# An antibody Fv against a DUF2442 domain-containing protein from Nitrospira

Target sequence: MVTNEPRISTIEVSDETITAQLTDGRKISVPLVWSWRLTNATPEQRKNFQIIGNGHGVHWPDVDEDISAIGMLEGLPARPVKHPV

Starting heavy and light variable domains: VH: EVQLQESGPSLVKPSQTLSLTCSVTGDSSKILFWSWIRKFPGNKLEYMGYINILDITYYHPSLKSRISITRDTSKNQYYLQLNSVTTEDTATYYCASLQQNVWGAGTTVTVSS VL: DIVLTQSPATLSVTPGDSVSLSCRASQSVLNQLHWYQQKSHESPRLLIKYASTLESGIPSRFSGSGSGTDFTLSINSVETEDFGMYFCQQGYDPTVTFGGGTKLEIK

The predicted pose of the binder on its target:
């Protein structure tokens, strides 16, 4: 079986970015504003995350937000975002 | 400290476009979303929408066909356009950053013949 | 839209009374419920954020409680400067909504 899907080992939410550390050594950052719920979360809520799906995703229970490892790598926002026209 | 101030016409005729400017002074480096909110006669508040630091917009569905929010970062200004106004658009208009708890003083716009 | 229903619509009190204002959401907003005061000719003033956290500079006679769908703003010993409009606001959804407001007025 080929297991080339990315896995998240930990994640950090700053005032500007969401940064995932992957198990294969890569680091990927996406803009914080991709997540309305993490943008509007307290620092404590941002730190309260759970790695789910054996690293395929992350859940923040305090704000009901989910982000997938594949979503971060492919540039898919965690939530619907209107693109500029 | 950051400050927001609305400017624009106080009287607009029905069917015209309402255009407002939000001018930002002070340190705006922590603002991620710039919002427009209005208060109707009778004290009802309506969130109209936002533009964020990536120039991505969100508009309230009831306004989507006639609202536009834009910005000019070189002037540190944010703009609201509301097309085809009616007397029901008479309100006090605020620009705000909800996340930073910063509100403009508001500007009252009357839509009348 | 997430509907926020505030009650009562009007609350008539004497200074020194203690009061509670209700905000009920049509679906859970977790703790993403905030309380504002607005006096005539002023912009909204944030009192309570995240249901129960007092905003800096707001008197401690204000407090908030609740989570999910049912929220309460309490004012212990109302002062004359407290009369005005009070709104709840949810920030859980990008379609931000406000409650219809409670008017706090002198009896």
């Amino acid at each position: 079986m080929v297991t080339n899907e990315p896995r998240i080992s930990t994640i950090e939410v700053s005032d500007e970015t969401i940064t995932a550390q992957l198990t294969d050594g890569r680091k990927i950052s996406v803009p914080l504003v991709w997540s309305w719920r993490l943008t509007n979360a307290t620092p404590e809520q941002r730190k309260n995350f759970q790695i789910i799906g054996n690293g395929h995703g992350v859940h923040w229970p305090d704000v009901d937000e989910d982000i997938s490892a594949i979503g971060m790598l492919e540039g898919l926002p965690a939530r619907p975002v209107k693109h500029p026209v | 400290e950051v400050q927001l101030q609305e400017s624009g016409p106080s009287l607009v005729k029905p069917s015209q476009t309402l255009s407002l400017t939000c001018s930002v002074t002070g340190d705006s480096s922590k603002i991620l979303f710039w919002s427009w909110i209005r208060k109707f006669p009778g004290n009802k508040l309506e969130y109209m929408g936002y533009i964020n630091i990536l120039d991505i917009t969100y508009y309230h569905p009831s306004l989507k066909s006639r609202i536009s929010i834009t910005r000019d970062t070189s002037k540190n200004q944010y703009y609201l356009q509301l097309n085809s106004v009616t007397t029901e658009d008479t309100a006090t208009y605020y620009c705000a950053s909800l996340q930073q708890n910063v509100w403009g003083a508001g500007t009252t716009v009357t839509v009348s013949s | 839209d997430i509907v926020l229903t505030q009650s009562p619509a009007t609350l008539s009190v004497t200074p020194g009374d203690s009061v509670s204002l209700s905000c009920r959401a049509s679906q859970s907003v977790l703790n993403q419920l905030h309380w504002y005061q607005q006096k005539s000719h002023e912009s909204p003033r944030l009192l309570i954020k995240y249901a129960s956290t007092l905003e800096s500079g707001i008197p401690s006679r204000f407090s908030g409680s609740g989570s999910g769908t049912d929220f309460t703003l309490s004012i212990n010993s109302v002062e004359t400067e407290d009369f005005g409009m009070y709104f709840c606001q949810q920030g859980y959804d990008p379609t931000v909504t406000f409650g219809g407001g409670t008017k706090l007025e002198i009896k």

The site centred on a largely helical stretch of the target containing Val33, Trp36, Arg37, Thr39, Asn40 and Gln45, with Pro31, Thr42, Val63 and Asp64 around it. The heavy chain covered Val33, the light chain faced Arg37 and its surroundings, and both met Trp36 and Asn40.

Antibody residues carry the prefix H: or L: and are numbered sequentially along each chain; target residues have no prefix. Each round made a change to the incumbent, the best design so far. All structures were modelled, and every effect on binding is a computational judgement of the interface, not a measurement.

## Round 1: lysine in place of H:Leu32

H:Leu32, in CDR-H1, rested against Val33. Lysine here was predicted to improve binding and was carried forward. It kept the Val33 contact, while L:Tyr92 settled against Asp64. The hydrocarbon stem of lysine can stand in for leucine while its charged tip reaches water, though this does not fully explain the gain.

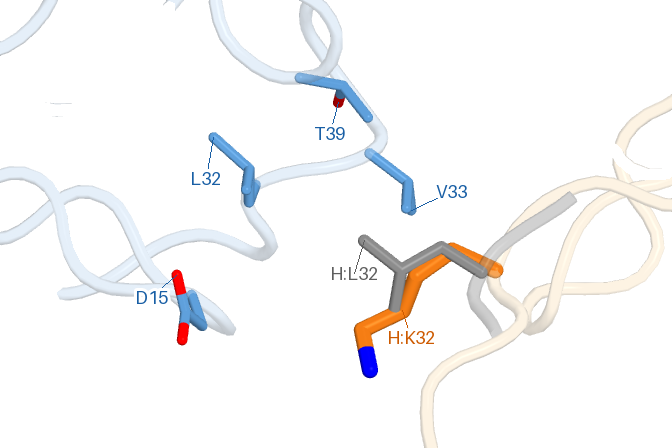
Lysine (orange) in place of H:Leu32 (gray), with target residues in blue, including Asp15, Val33 and Thr39. Each close-up shows one of several predicted models, with close polar atoms joined by dashes; only those that persist from model to model count as bonds in the text.

## Round 2: lysine in place of L:Tyr92

L:Tyr92, in CDR-L3, lay against Arg37 and Asp64 and hydrogen-bonded to both. The lysine variant came out ahead in the prediction and became the incumbent. Lysine gave up those hydrogen bonds and still leaned on Arg37, despite their like charges. Its neighbour L:Asp93, however, now formed a salt bridge with Arg37, which may have outweighed the repulsion.

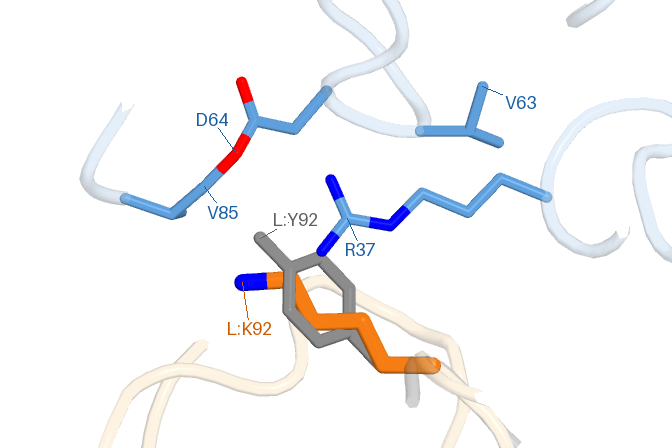
Lysine in place of L:Tyr92, with Arg37, Val63 and Asp64.

## Round 3: arginine in place of L:Asp93

L:Asp93 supplied the salt bridge to Arg37. Replacing it with arginine brought a large predicted loss, and aspartate stayed. An attractive pair had become a pair of like charges. With L:Lys92 already close by, the loop probably presented too much positive charge to Arg37.

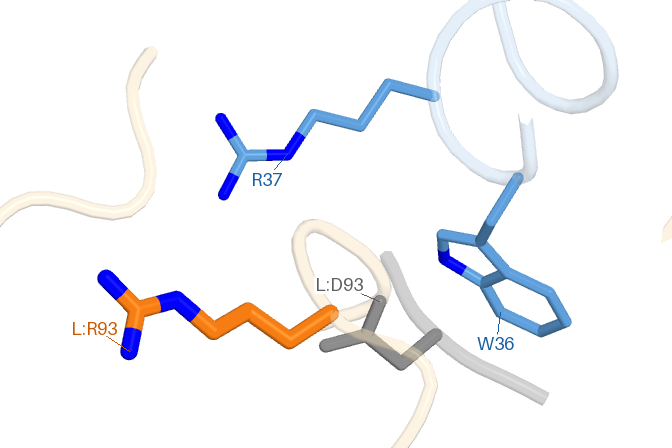
Arginine in place of L:Asp93, with Trp36 and Arg37.

## Round 4: glycine in place of H:Asp55

H:Asp55, in CDR-H2, had no lasting contact with the target. Glycine left predicted affinity about level and was not adopted. It made no contact either, suggesting that this side chain lay outside the working interface.

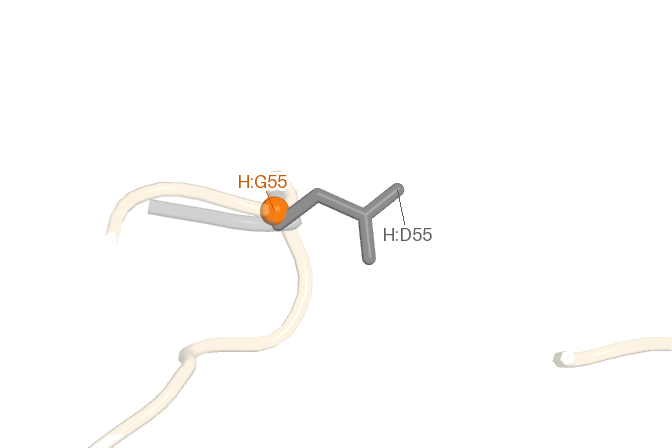
Glycine in place of H:Asp55, with no target residue near enough to show.

## Round 5: tyrosine in place of H:Phe33

H:Phe33, in CDR-H1, nestled against Val33, Trp36 and Thr39. Tyrosine ranked about the same, so phenylalanine remained. The new residue preserved that packing and added a hydrogen bond to the backbone of Val33. A hydroxyl must shed water to bond at an interface, which may have cancelled the benefit.

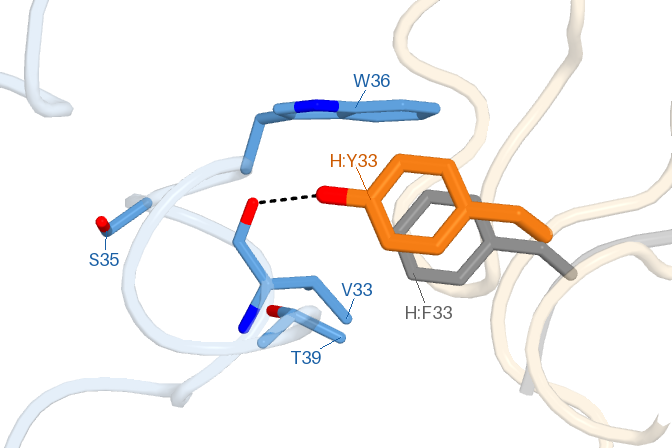
Tyrosine in place of H:Phe33, with Val33, Trp36 and Thr39.

## Round 6: phenylalanine in place of L:Gly91

L:Gly91, in CDR-L3, hydrogen-bonded to Trp36 through its backbone. Phenylalanine gave a predicted gain and joined the incumbent. The backbone bond survived, and the ring lay against Asn40. L:Lys92 also gained a salt bridge with Asp64 and a backbone hydrogen bond to Arg37, while H:Lys32 lost a hydrogen bond it had been making to the backbone of Asp15. The ring probably filled vacant space, and giving up a flexible glycine may have steadied the loop.

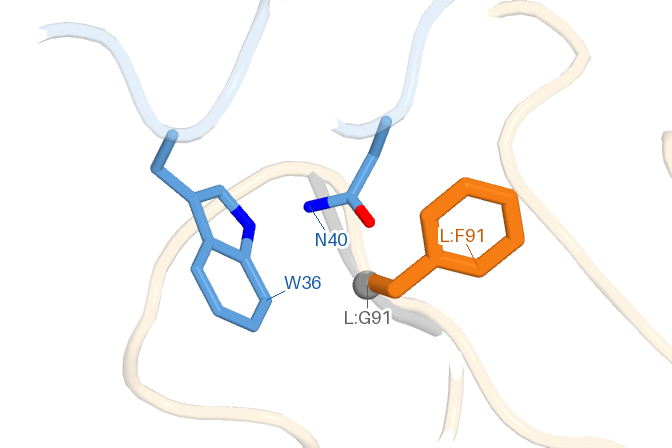
Phenylalanine in place of L:Gly91, with Trp36 and Asn40.

## Round 7: asparagine in place of H:Tyr58

H:Tyr58, in CDR-H2, made no consistent contact with the target. The prediction barely moved with asparagine, and the incumbent stood. Asparagine also stayed clear of the target, but L:Asp93 lost its salt bridge with Arg37 and a backbone hydrogen bond to Trp36. That this cost so little suggests that the loss in round 3 owed more to added repulsion than to the missing bridge.

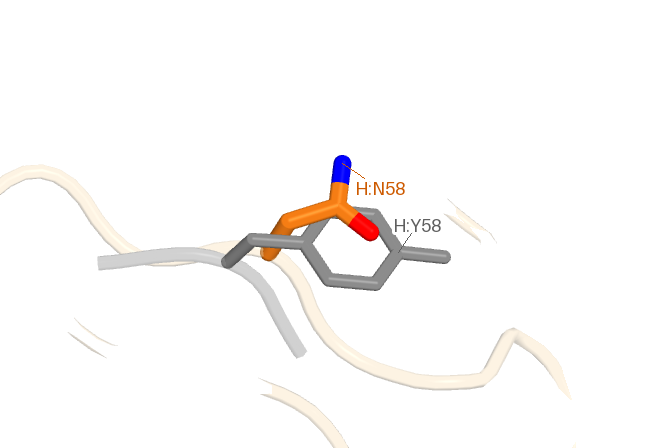
Asparagine in place of H:Tyr58, with no target residue in range.

## Round 8: arginine in place of L:Tyr50

L:Tyr50, in CDR-L2, hydrogen-bonded to the backbone of Asn40 and lay against Thr42. Predicted affinity was essentially unchanged with arginine, which was not kept. It reproduced both interactions, so a long side chain with a hydrogen-bond donor appeared to serve as well as the aromatic one.

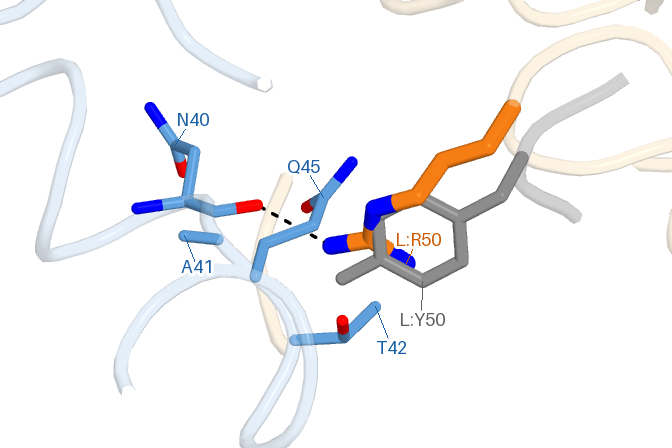
Arginine in place of L:Tyr50, with Asn40, Thr42 and Gln45.

## Round 9: leucine in place of L:Asn31

L:Asn31, in CDR-L1, formed a hydrogen bond with Gln45. The leucine variant drew level in the prediction, and asparagine was retained. Leucine only grazed Gln45, and L:Lys92 lost its salt bridge with Asp64 and its backbone bond to Arg37. Meanwhile L:Gln32 gained a hydrogen bond to the backbone of Asn40. These polar contacts seemed able to trade off at little net cost.

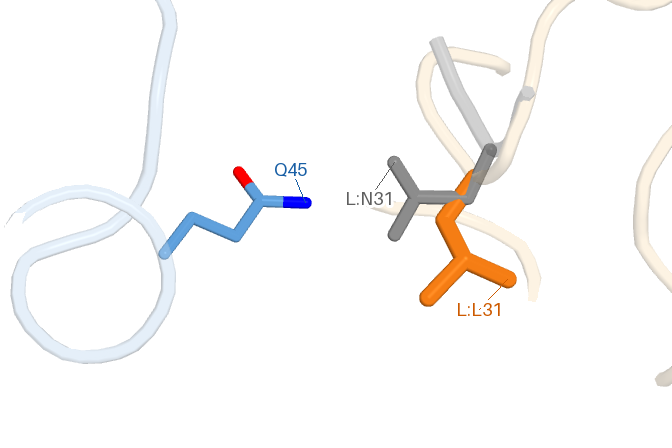
Leucine in place of L:Asn31, with Gln45.

## Round 10: threonine in place of L:Pro94

L:Pro94, in CDR-L3, sat against Trp36. Threonine produced neither a predicted gain nor a loss and was set aside. It met Trp36 too, implying that the contact did not depend on proline's rigid ring.

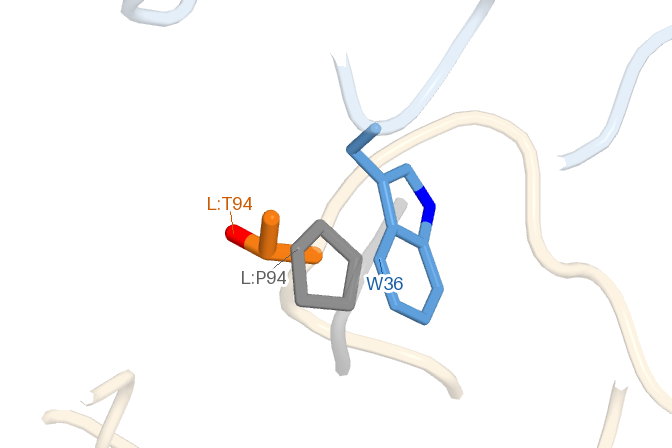
Threonine in place of L:Pro94, with Trp36.

## Round 11: serine in place of L:Pro94

The same proline beside Trp36 was next exchanged for serine. This variant ranked alongside the incumbent, which kept its proline. Even serine maintained the contact, so a small side chain, polar or not, seemed sufficient here.

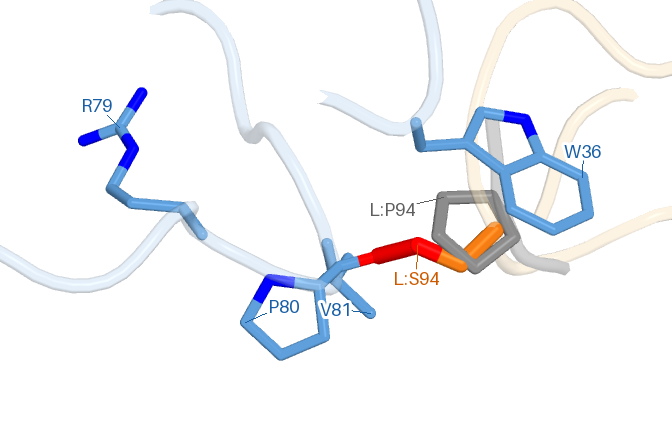
Serine in place of L:Pro94, with Trp36, Arg79, Pro80 and Val81.

## Round 12: isoleucine in place of L:Gln32

L:Gln32, in CDR-L1, lightly brushed Asn40, Gln45 and Val63. Isoleucine was predicted to impair binding severely and was rejected. It pressed against Val63, and H:Lys32 regained its bond to the backbone of Asp15. The contacts alone do not explain so large a loss, but a rigid, branched, nonpolar side chain may have fitted poorly among the polar groups nearby.

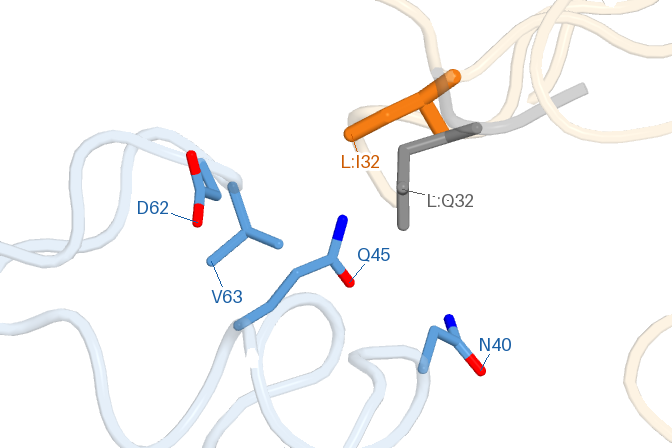
Isoleucine in place of L:Gln32, with Asn40, Gln45, Asp62 and Val63.

## Round 13: alanine in place of L:Gln32

Alanine removed most of the same glutamine, with its light touches on Asn40, Gln45 and Val63. Predicted binding held steady, and the incumbent was unchanged. Alanine made no lasting target contact. Glutamine therefore appeared to contribute little, and isoleucine had probably done harm through what it added.

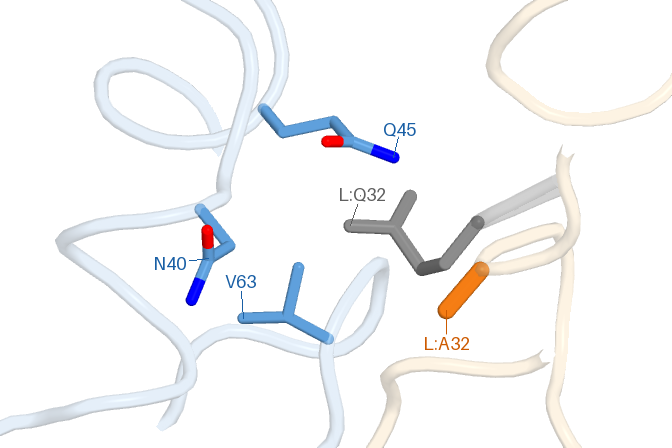
Alanine in place of L:Gln32, with Asn40, Gln45 and Val63.

## Round 14: methionine in place of H:Ile56

H:Ile56, in CDR-H2, only skimmed Trp34. Methionine made no real difference to the ranking and was not carried forward. The longer side chain reached Pro77, but this contact at the rim was perhaps too exposed to matter.

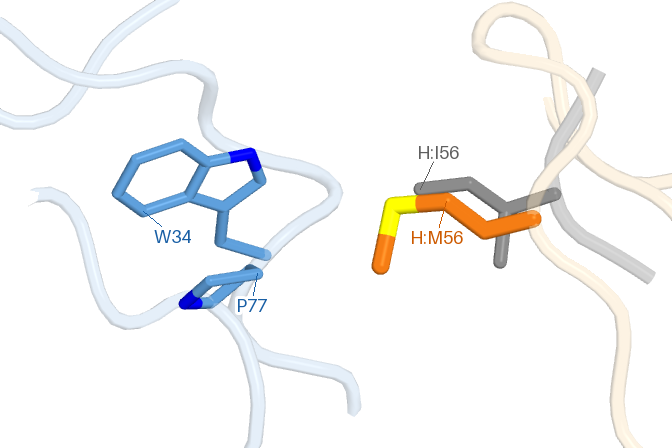
Methionine in place of H:Ile56, with Trp34 and Pro77.

## Round 15: arginine in place of L:Gln32

L:Gln32, still in glancing contact with Asn40, Gln45 and Val63, was changed to arginine. Predicted affinity was lower, so glutamine stayed. Arginine hydrogen-bonded to Gln45 and the backbone of Asn40 and lay against Val63. L:Tyr50 lost its own bond to that backbone, and L:Pro94 came up against Pro80. Arginine thus seemed partly to displace an existing interaction. Like isoleucine, and unlike alanine, it pushed bulk against Val63, pointing to crowding as a shared cause.

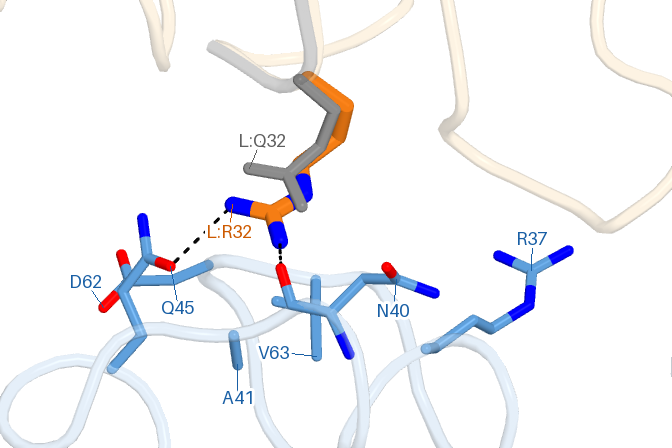
Arginine in place of L:Gln32, with Arg37, Asn40, Gln45, Asp62 and Val63.

## Round 16: histidine in place of H:Tyr50

H:Tyr50, in CDR-H2, packed against Trp36. Histidine finished even with the incumbent in the prediction and was not adopted. It kept that contact, and the bond from H:Lys32 to the backbone of Asp15 reappeared. A smaller aromatic ring was apparently enough for this side of the tryptophan.

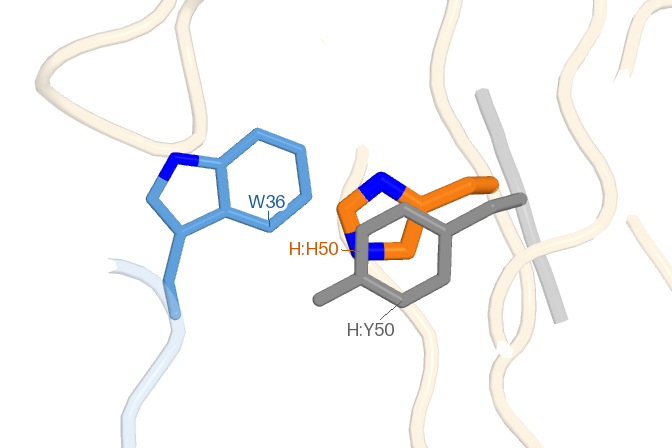
Histidine in place of H:Tyr50, with Trp36.

## Round 17: isoleucine in place of H:Phe33

H:Phe33 still spanned Val33, Trp36 and Thr39. With isoleucine, predicted affinity stayed much as it was, and phenylalanine was retained. Isoleucine reached only Trp36. L:Asp93 lost its backbone bond to that tryptophan, while H:Lys32 again bonded to the backbone of Asp15. Phenylalanine, tyrosine and isoleucine all touched Trp36, which may be the main job of this position.

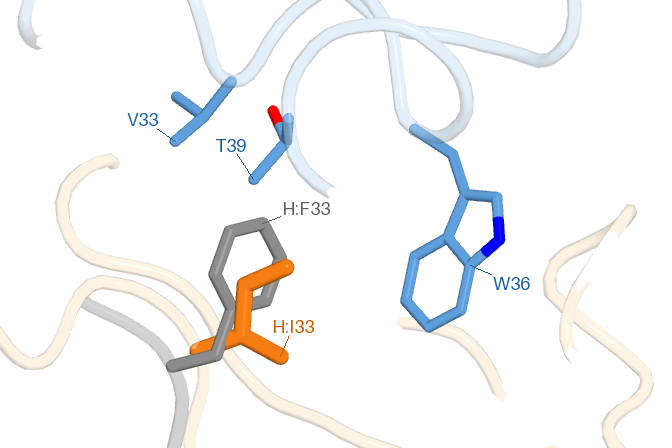
Isoleucine in place of H:Phe33, with Val33, Trp36 and Thr39.

## The resulting design

The best design was the incumbent from round 6, carrying lysine in place of H:Leu32, phenylalanine in place of L:Gly91 and lysine in place of L:Tyr92. It ranked far better than the starting design in the prediction, and its interface was modelled with confidence.

Final sequences: VH: EVQLQESGPSLVKPSQTLSLTCSVTGDSSKIKFWSWIRKFPGNKLEYMGYINILDITYYHPSLKSRISITRDTSKNQYYLQLNSVTTEDTATYYCASLQQNVWGAGTTVTVSS VL: DIVLTQSPATLSVTPGDSVSLSCRASQSVLNQLHWYQQKSHESPRLLIKYASTLESGIPSRFSGSGSGTDFTLSINSVETEDFGMYFCQQFKDPTVTFGGGTKLEIK

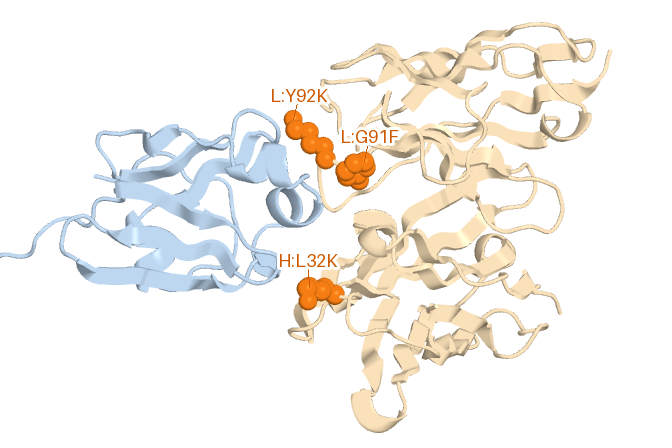
The whole final complex, with the target in pale blue, the antibody in pale orange and the changed side chains as orange spheres.

## What this target wants from a binder

The predictions favored an interface built around Trp36 and Val33. H:Phe33, H:Tyr50, L:Pro94 and L:Val96 enclosed the tryptophan. Aromatic or aliphatic side chains served at H:33, tyrosine or histidine at H:50, and small residues at L:94. H:Lys32, H:Asn52, H:Ile53 and H:Leu54 covered Val33, with lysine preferred to leucine at H:32.

CDR-L3 was especially responsive. The models favored phenylalanine at L:91 against Asn40, lysine at L:92 within reach of Asp64, and aspartate at L:93 facing Arg37. Asn40 also took hydrogen bonds from H:Gln99 and from L:50, where tyrosine and arginine were interchangeable.

The predictions argued against a positive charge at L:93 and against bulk pressed toward Val63 from L:32, where glutamine or alanine was tolerated. The changes tried at H:55, H:56 and H:58 offered nothing, and an extra hydrogen bond or packing contact did not by itself ensure higher predicted affinity.